# Side-chain replacements in a minibinder against a VOC family protein

The target is a VOC family protein from Bacteroidota, or possibly one domain of it. Its binding site is formed mainly by β-strands, with neighbouring loops.

Target sequence: MTSILPFIRVPDVAFAKSWYESIGFKCIGTHEEPGCGLDWAMMCWDEAMFMLYPQLENTVTNANNCGLYFKMDSINGLLENLENKAKIIETVARTEYGRKEITFYDCYDFQVTFSSEPD

Starting minibinder, 68 residues: RYRVRSFVYDPELGQGILEIVVEDEDGREFVIPLTLYGPDNGEIVFTDDQLRTIAAANARFHLERRRQ

Computed backbone of the complex, before any changes:
């Protein structure tokens, strides 16, 4: 059996954690480095989990060429909450492959798509 | 190199502490305490496989940090 646990690197883990919580994610794990604050948070939406780590000064993670695609039971009502918190890239009632989608940038310009069955 | 030292759940706080020990290339060991809790402060429900994955990812991160 193979599994995956994605992570993204962000400038401020505590800020990103609060931002994701504000759009409906839950935090289920943290680490605080003495003198540095949060340097790890684990976020979930239902069974889907991903992690937040700090951005490293001497390494470049290509955040602008990466994204997360969430397949959900329903995304009804999520756009209204997102519109005042995120930069919406696109909303689609039904893609050519049969999905309802909302695509947006998170608080640090990582691309995220929420998707569900169309209405 | 890393190992899991312990996972201790405190039911009064609703939190688990997953302690891992990470060894760098110089042979120095350091302990990383990860706090885990359930959504909405619910009960922690992690499989052993999930705990091992969390431990491995954090060991990698802390080794990378120490190399900088």
């Amino acid at each position: 059996m193979t599994s995956i646990l994605p992570f993204i690197r962000v400038p401020d883990v505590a800020f990103a954690k609060s931002w994701y919580e504000s759009i409906g994610f839950k935090c289920i794990g943290t680490h605080e480095e003495p003198g540095c604050g949060l340097d790890w948070a684990m976020m979930c939406w239902d069974e889907a989990m991903f992690m937040l780590y700090p951005q490293l000064e001497n390494t470049v993670t290509n955040a602008n060429n990466c994204g997360l695609y969430f397949k959900m039971d329903s995304i009804n009502g999520l756009l209204e909450n997102l519109e005042n918190k995120a930069k919406i890239i696109e909303t689609v009632a039904r893609t050519e492959y049969g999905r309802k989608e909302i695509t947006f940038y998170d608080c640090y310009d990582f691309q995220v798509t929420f998707s569900s069955e169309p209405d | 190199r890393y190992r899991v030292r312990s996972f201790v759940y405190d039911p009064e706080l609703g939190q688990g502490i997953l302690e891992i020990v990470v060894e760098d290339e110089d042979g120095r060991e350091f302990v990383i305490p990860l706090t885990l809790y359930g959504p909405d402060n619910g009960e922690i429900v992690f499989t052993d496989d999930q705990l091992r994955t969390i431990a491995a990812a954090n060991a990698r991160f802390h080794l990378e940090r120490r190399r900088q």

The binder meets the site with its third strand, the following loop and its helix. All structures and binding effects described here are computed, not measured. Each round modifies the best design so far, called the incumbent, and residues belong to the binder unless assigned to the target.

## P39H+F61L

Loop residue P39 rests against target K26, I28 and C44, and helix residue F61 against target D39, Y53 and P54. In the model, P39H+F61L appears inconsequential for binding and is not retained. Histidine finds no stable partner, leucine keeps only target Y53, and two salt bridges disappear. A new hydrogen bond from Y37 to target T30 may partly compensate.

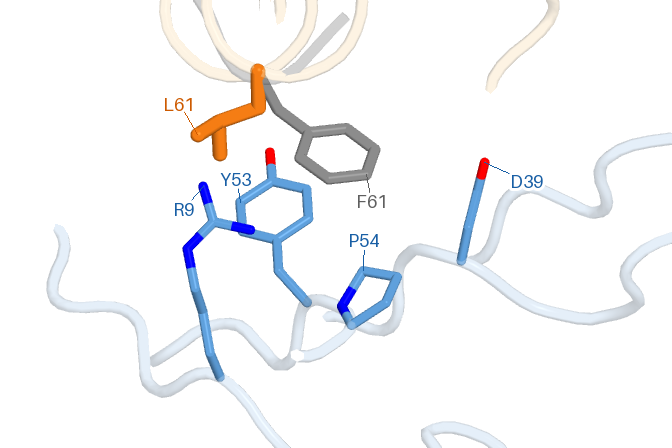
F61L beside target R9, D39, Y53 and P54, with the old side chain gray, the new one orange and target residues blue. The close-ups each come from a single predicted structure, whose polar contacts are dashed; only those that persist from model to model count as bonds in the text.

## A57S

A57, in the helix, packs against target M51. The predicted binding outlook for A57S is positive, and it becomes the incumbent. Serine preserves that packing and adds hydrogen bonds to target Y53, one involving backbone, while E64 and R65 reach target L56. A hydroxyl probably suits this position because it adds polar bonding with little bulk.

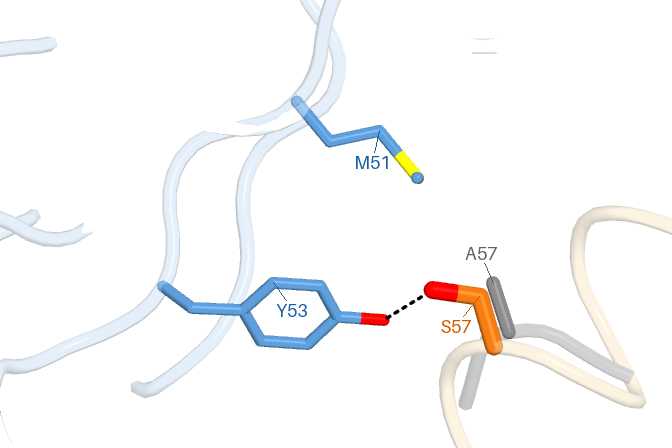
A57S with target M51 and Y53.

## I32S+Q68N

I32, on the third strand, lies against target H31, and the terminal Q68 against target L56. I32S+Q68N loosens the predicted hold on the target and is discarded. Serine exchanges packing for a hydrogen bond to target H31, the shorter asparagine loses steady contact, and S57 loses its backbone hydrogen bond. Either replacement could be responsible.

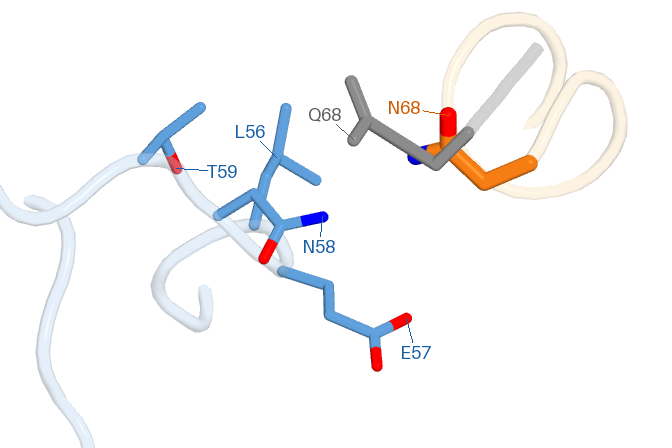
Q68N with target L56, E57, N58 and T59.

## P39A

P39 contacts target K26 and I28 in the incumbent. With P39A, the binder is expected to rank alongside the incumbent, which stays. Alanine makes no lasting contact and the salt bridge from D40 to target K26 is lost, while Y37 again bonds to target T30. Together with the first round, this suggests that the proline contacts and that bridge are dispensable.

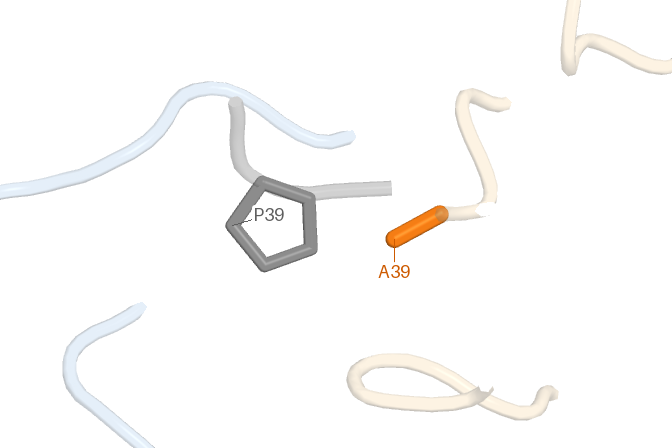
P39A, with the previous binder overlaid on the new pose and no target residue near enough to be drawn.

## I54M

Helix residue I54 sits against target W40 and M42. The I54M variant is predicted to engage the target about as strongly as the incumbent and is not adopted. Methionine covers the same two residues, so this hydrophobic patch seems to accept either a branched or a flexible nonpolar side chain.

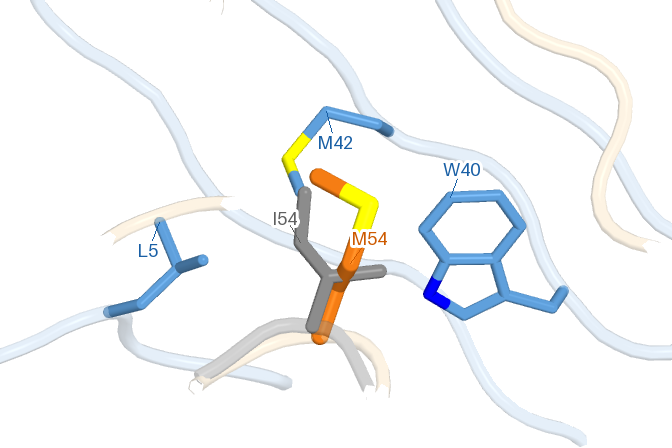
I54M with target L5, W40 and M42.

## F61H+E64R

F61 now spans target D39, Y53, P54 and L56, while E64, a helical turn later, forms a salt bridge with target R9 and touches target L56. F61H+E64R appears detrimental to modelled binding and is dropped. Histidine retains only target Y53 and P54, and arginine brings positive charge close to target R9. Reduced packing and repulsion are both plausible causes.

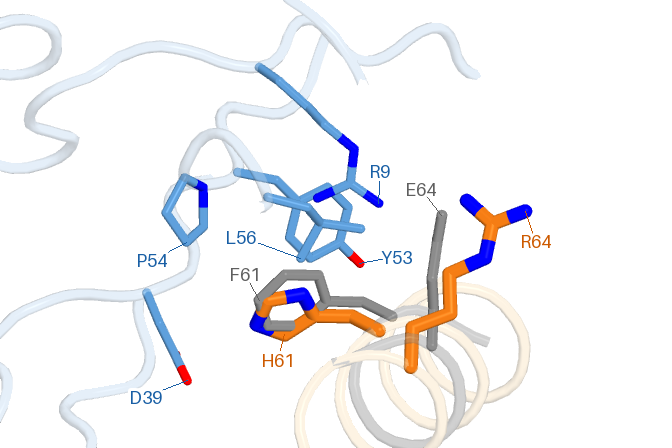
F61H+E64R with target R9, D39, Y53, P54 and L56.

## L36V+G38E

Strand residue L36 packs against target W40, and loop residue G38 only grazes target I28. The computed outlook for L36V+G38E is negative, so the incumbent stands. Valine no longer reaches the tryptophan, glutamate finds no consistent partner, and the loop loses contact with target K26 and C27. Either the shorter side chain or the loss of glycine's backbone freedom may be at fault.

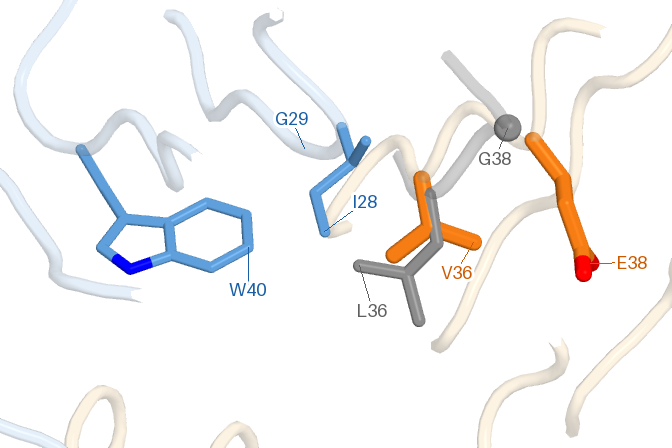
L36V+G38E with target I28, G29 and W40.

## E25D+P33R

E25 occupies a loop with no stable target contact, and P33 leans on target H31 from the third strand. E25D+P33R tightens the predicted hold, and both replacements are carried forward. Aspartate remains unengaged, arginine merely brushes target H31, and R65 regains packing against target D39. These contacts explain little. Removing proline may relax the strand, but neither replacement is tested alone.

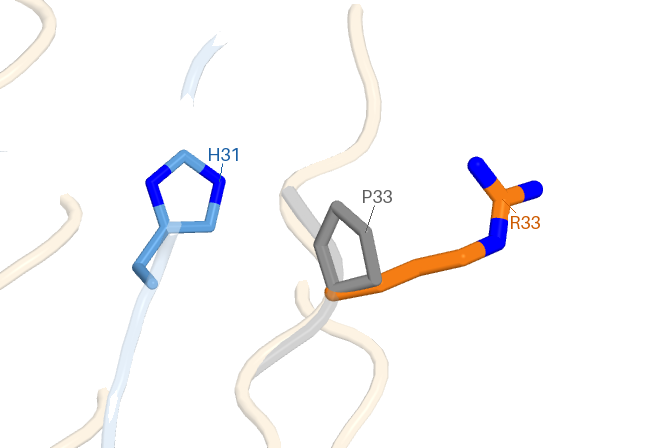
P33R with target H31.

## L34P

L34 contacts target H31 and W40, next to the backbone hydrogen bond between T35 and target T30. With L34P, the binder is predicted to rank below the incumbent and is set aside. Proline touches both residues, but I32 loses its packing on target H31, and N58 on target Y53. Rigid and lacking an amide hydrogen, proline probably distorts the strand.

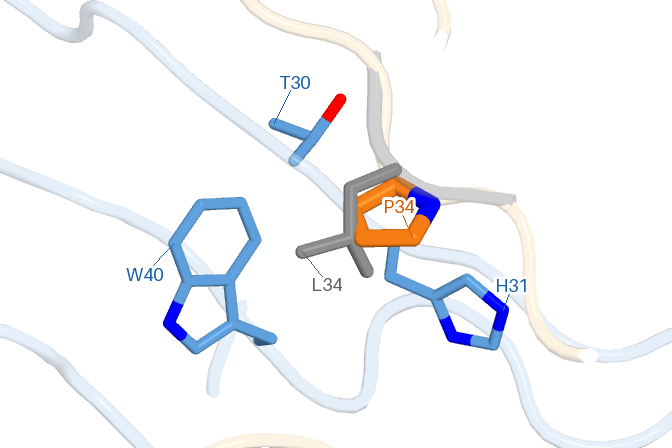
L34P with target T30, H31 and W40.

## L34P+V45I

L34 again starts against target H31 and W40, while loop residue V45 scarcely reaches target I28 and M49. This variant is computed to engage the target about as strongly as the incumbent, which is kept. Proline retains both neighbours, and isoleucine packs against target I28 and M49. Since L34P alone is unfavourable, the extra methylene at position 45 seems to offset its cost.

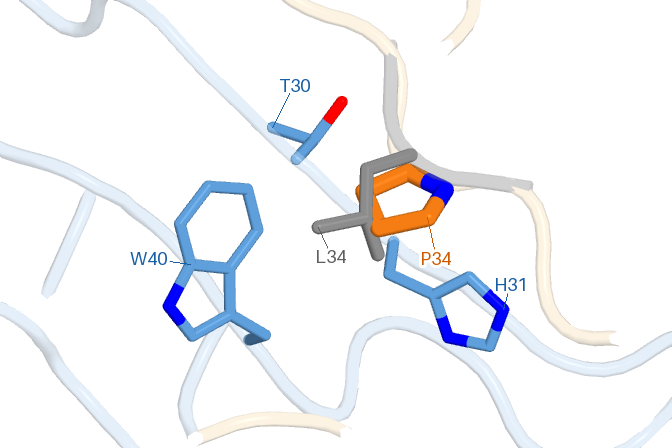
L34P with target T30, H31 and W40.

## I32L

I32 packs against target H31. I32L appears to have no real consequence for predicted binding and is not kept. Leucine makes the same contact, suggesting that the branching of this nonpolar side chain matters little.

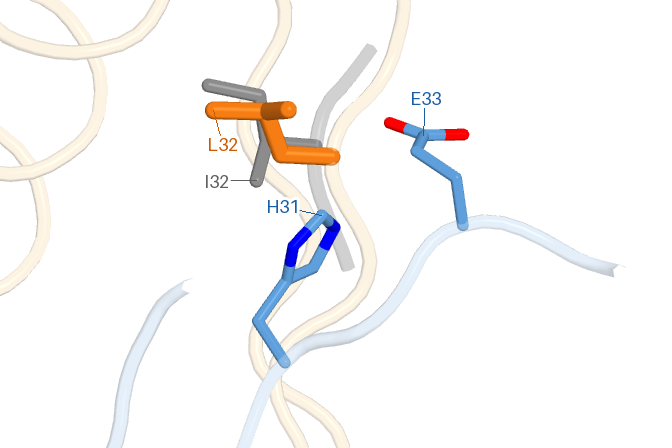
I32L with target H31 and E33.

## E64R

E64 pairs with target R9 and touches target L56. The predicted outlook for E64R alone is negative, and it is rejected. Arginine still touches target L56, although R65 no longer does, and the salt bridge gives way to two adjacent positive charges. Charge reversal is the likely cause and could also account for the result of F61H+E64R.

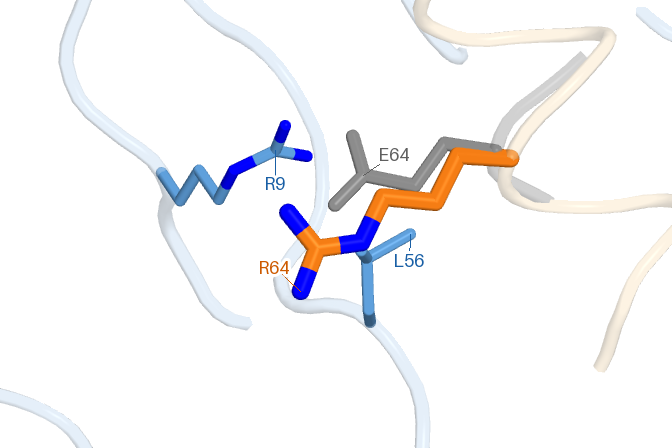
E64R with target R9 and L56.

## R1M+V45I

R1, on the first strand, has no regular target contact, and V45 lies just within reach of target I28 and M49. R1M+V45I leaves the modelled hold tighter, giving a new incumbent. Methionine also makes no steady contact, whereas isoleucine packs against both target residues and Q50 gains contact with target L5. Fuller hydrophobic packing is the likelier explanation, consistent with L34P+V45I, though R1M may contribute.

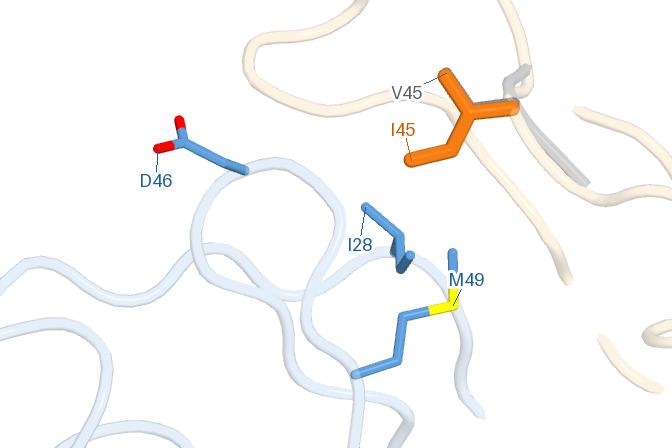
V45I with target I28, D46 and M49.

## L36F

L36 rests on target W40. With L36F, the binder is expected to rank below the incumbent, so leucine stays. Phenylalanine keeps the tryptophan contact, but the adjoining loop shifts: Y37 leaves target C27 for target T30, and P39 leaves target K26 and I28. Similar loop changes are tolerated with P39A, so the ring itself may fit poorly. Alongside the valine result, this suggests a narrow size preference.

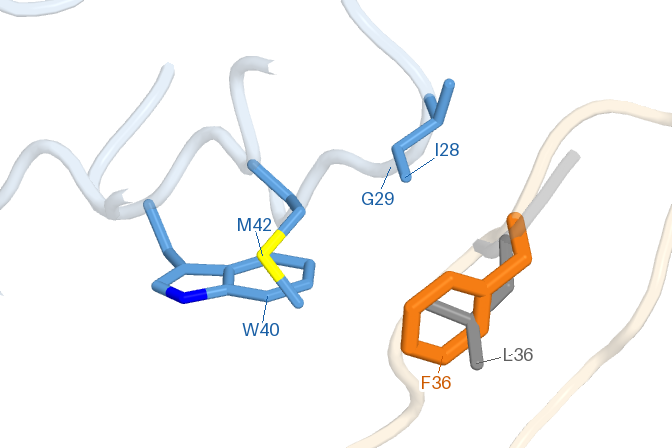
L36F with target I28, G29, W40 and M42.

## L34P+N41L

L34 touches target H31 and W40, and loop residue N41 has no steady partner on the target. The L34P+N41L variant is predicted to engage less strongly than the incumbent and is abandoned. Proline keeps both contacts and leucine gains none, while I45 loses target I28 and R60 approaches the like-charged target R9. Strand distortion would again fit, although N41L is not isolated.

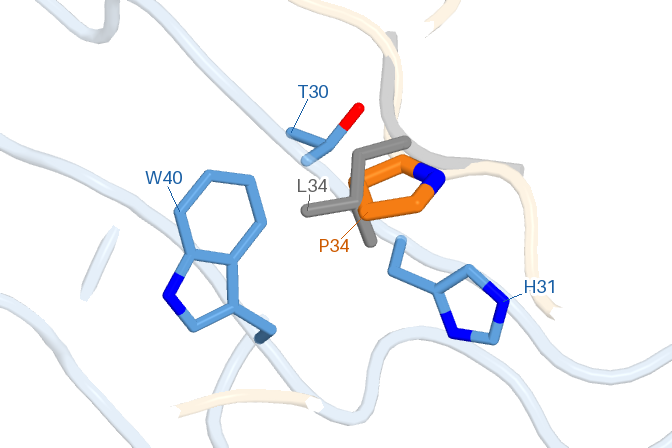
L34P with target T30, H31 and W40.

## S57Q

S57 packs against target M51 and hydrogen-bonds to target Y53. S57Q appears harmful to computed binding, and serine is retained. Glutamine keeps the packing but neither hydrogen bond, and earlier helix residues lose contact with target S3 and L5. Polarity alone seems insufficient: the longer side chain probably misplaces its amide and nudges the helix away.

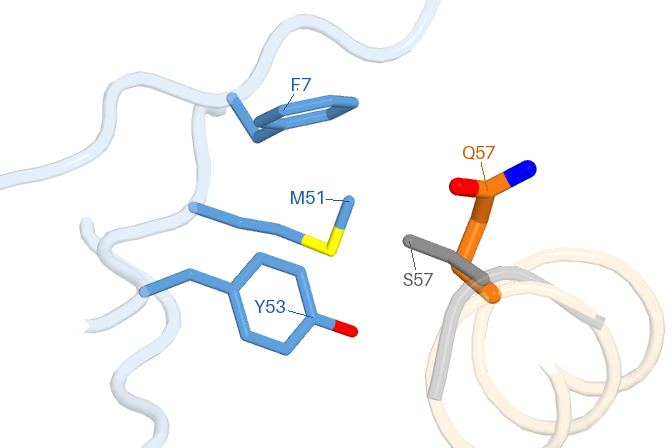
S57Q with target F7, M51 and Y53.

## R33K+F61T

R33 skims target H31, and F61 covers target D39, Y53, P54 and L56. The modelled outlook for R33K+F61T is negative, and neither replacement is kept. Lysine behaves much like arginine, but threonine reaches only target Y53, and S57 loses its backbone hydrogen bond. F61T is the likelier cause. Because leucine is tolerated here alongside P39H, the position may need nonpolar bulk more than aromaticity.

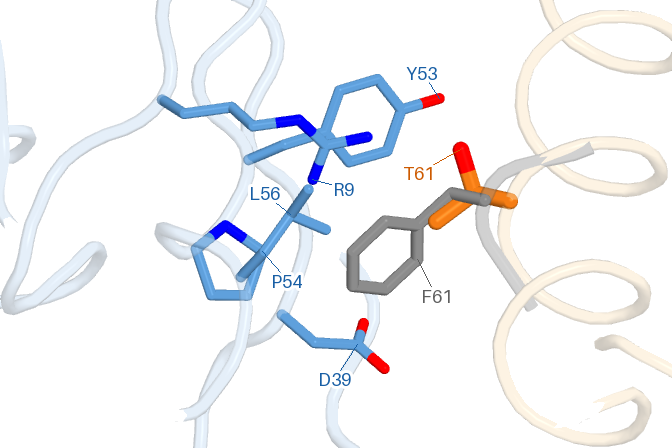
F61T with target R9, D39, Y53, P54 and L56.

## I32L in the later background

I32 still lies against target H31 in an incumbent that now includes R1M+V45I. I32L leaves the predicted hold essentially unchanged, and isoleucine remains. As before, leucine preserves the contact while F61 loses target D39, at no evident cost.

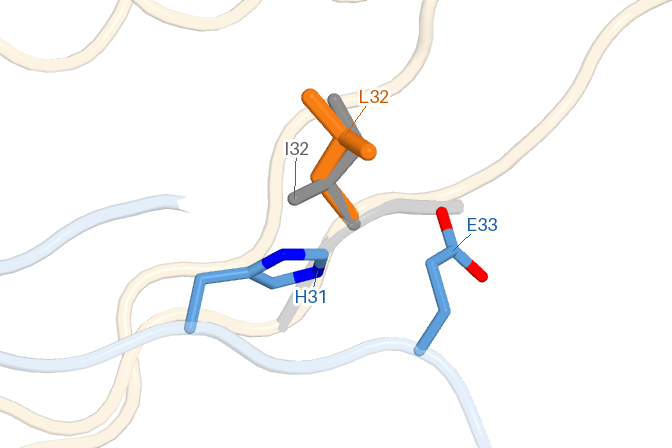
I32L with target H31 and E33.

## The final design and what the target favours

The best design carries R1M+E25D+P33R+V45I+A57S. It is predicted to bind far better than the starting design, with a confidently modelled interface.

Final sequence: MYRVRSFVYDPELGQGILEIVVEDDDGREFVIRLTLYGPDNGEIIFTDDQLRTIAASNARFHLERRRQ

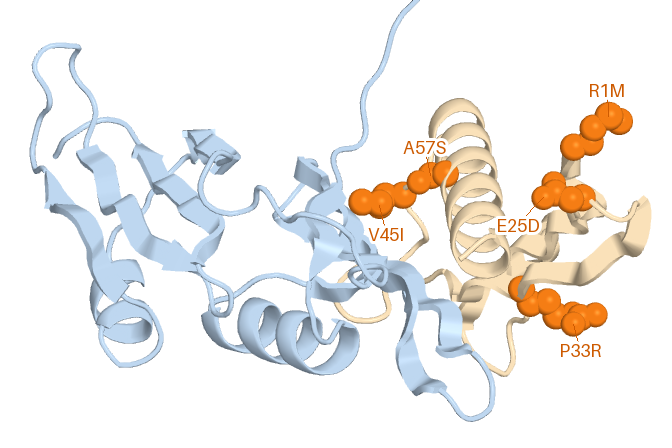
The final complex, with the target pale blue, the binder pale orange and side chains that differ from the start as orange spheres.

The predictions favour a binder that pairs its strand and loop with the target backbone, through T35 to target T30 and Y37 to target I28. Around this pairing they favour isoleucine or leucine at 32 against target H31, leucine at 34 and 36 against target W40, and isoleucine at 45 against target I28 and M49. Position 39 and the salt bridge from D40 appear less important.

Along the helix, the preferred side chains are isoleucine or methionine at 54 over target W40 and M42, a compact serine at 57 bonding to target Y53, a large hydrophobe at 61, and glutamate at 64 opposite target R9. N58 also bonds to target Y53, and R65 pairs with target E33 and D39, though neither is varied.

The predictions argue against proline at 34, phenylalanine at 36, glutamine at 57 and positive charge at 64. Serine at 32, valine at 36 and polar residues at 61 are also suspect, but only on the evidence of paired replacements.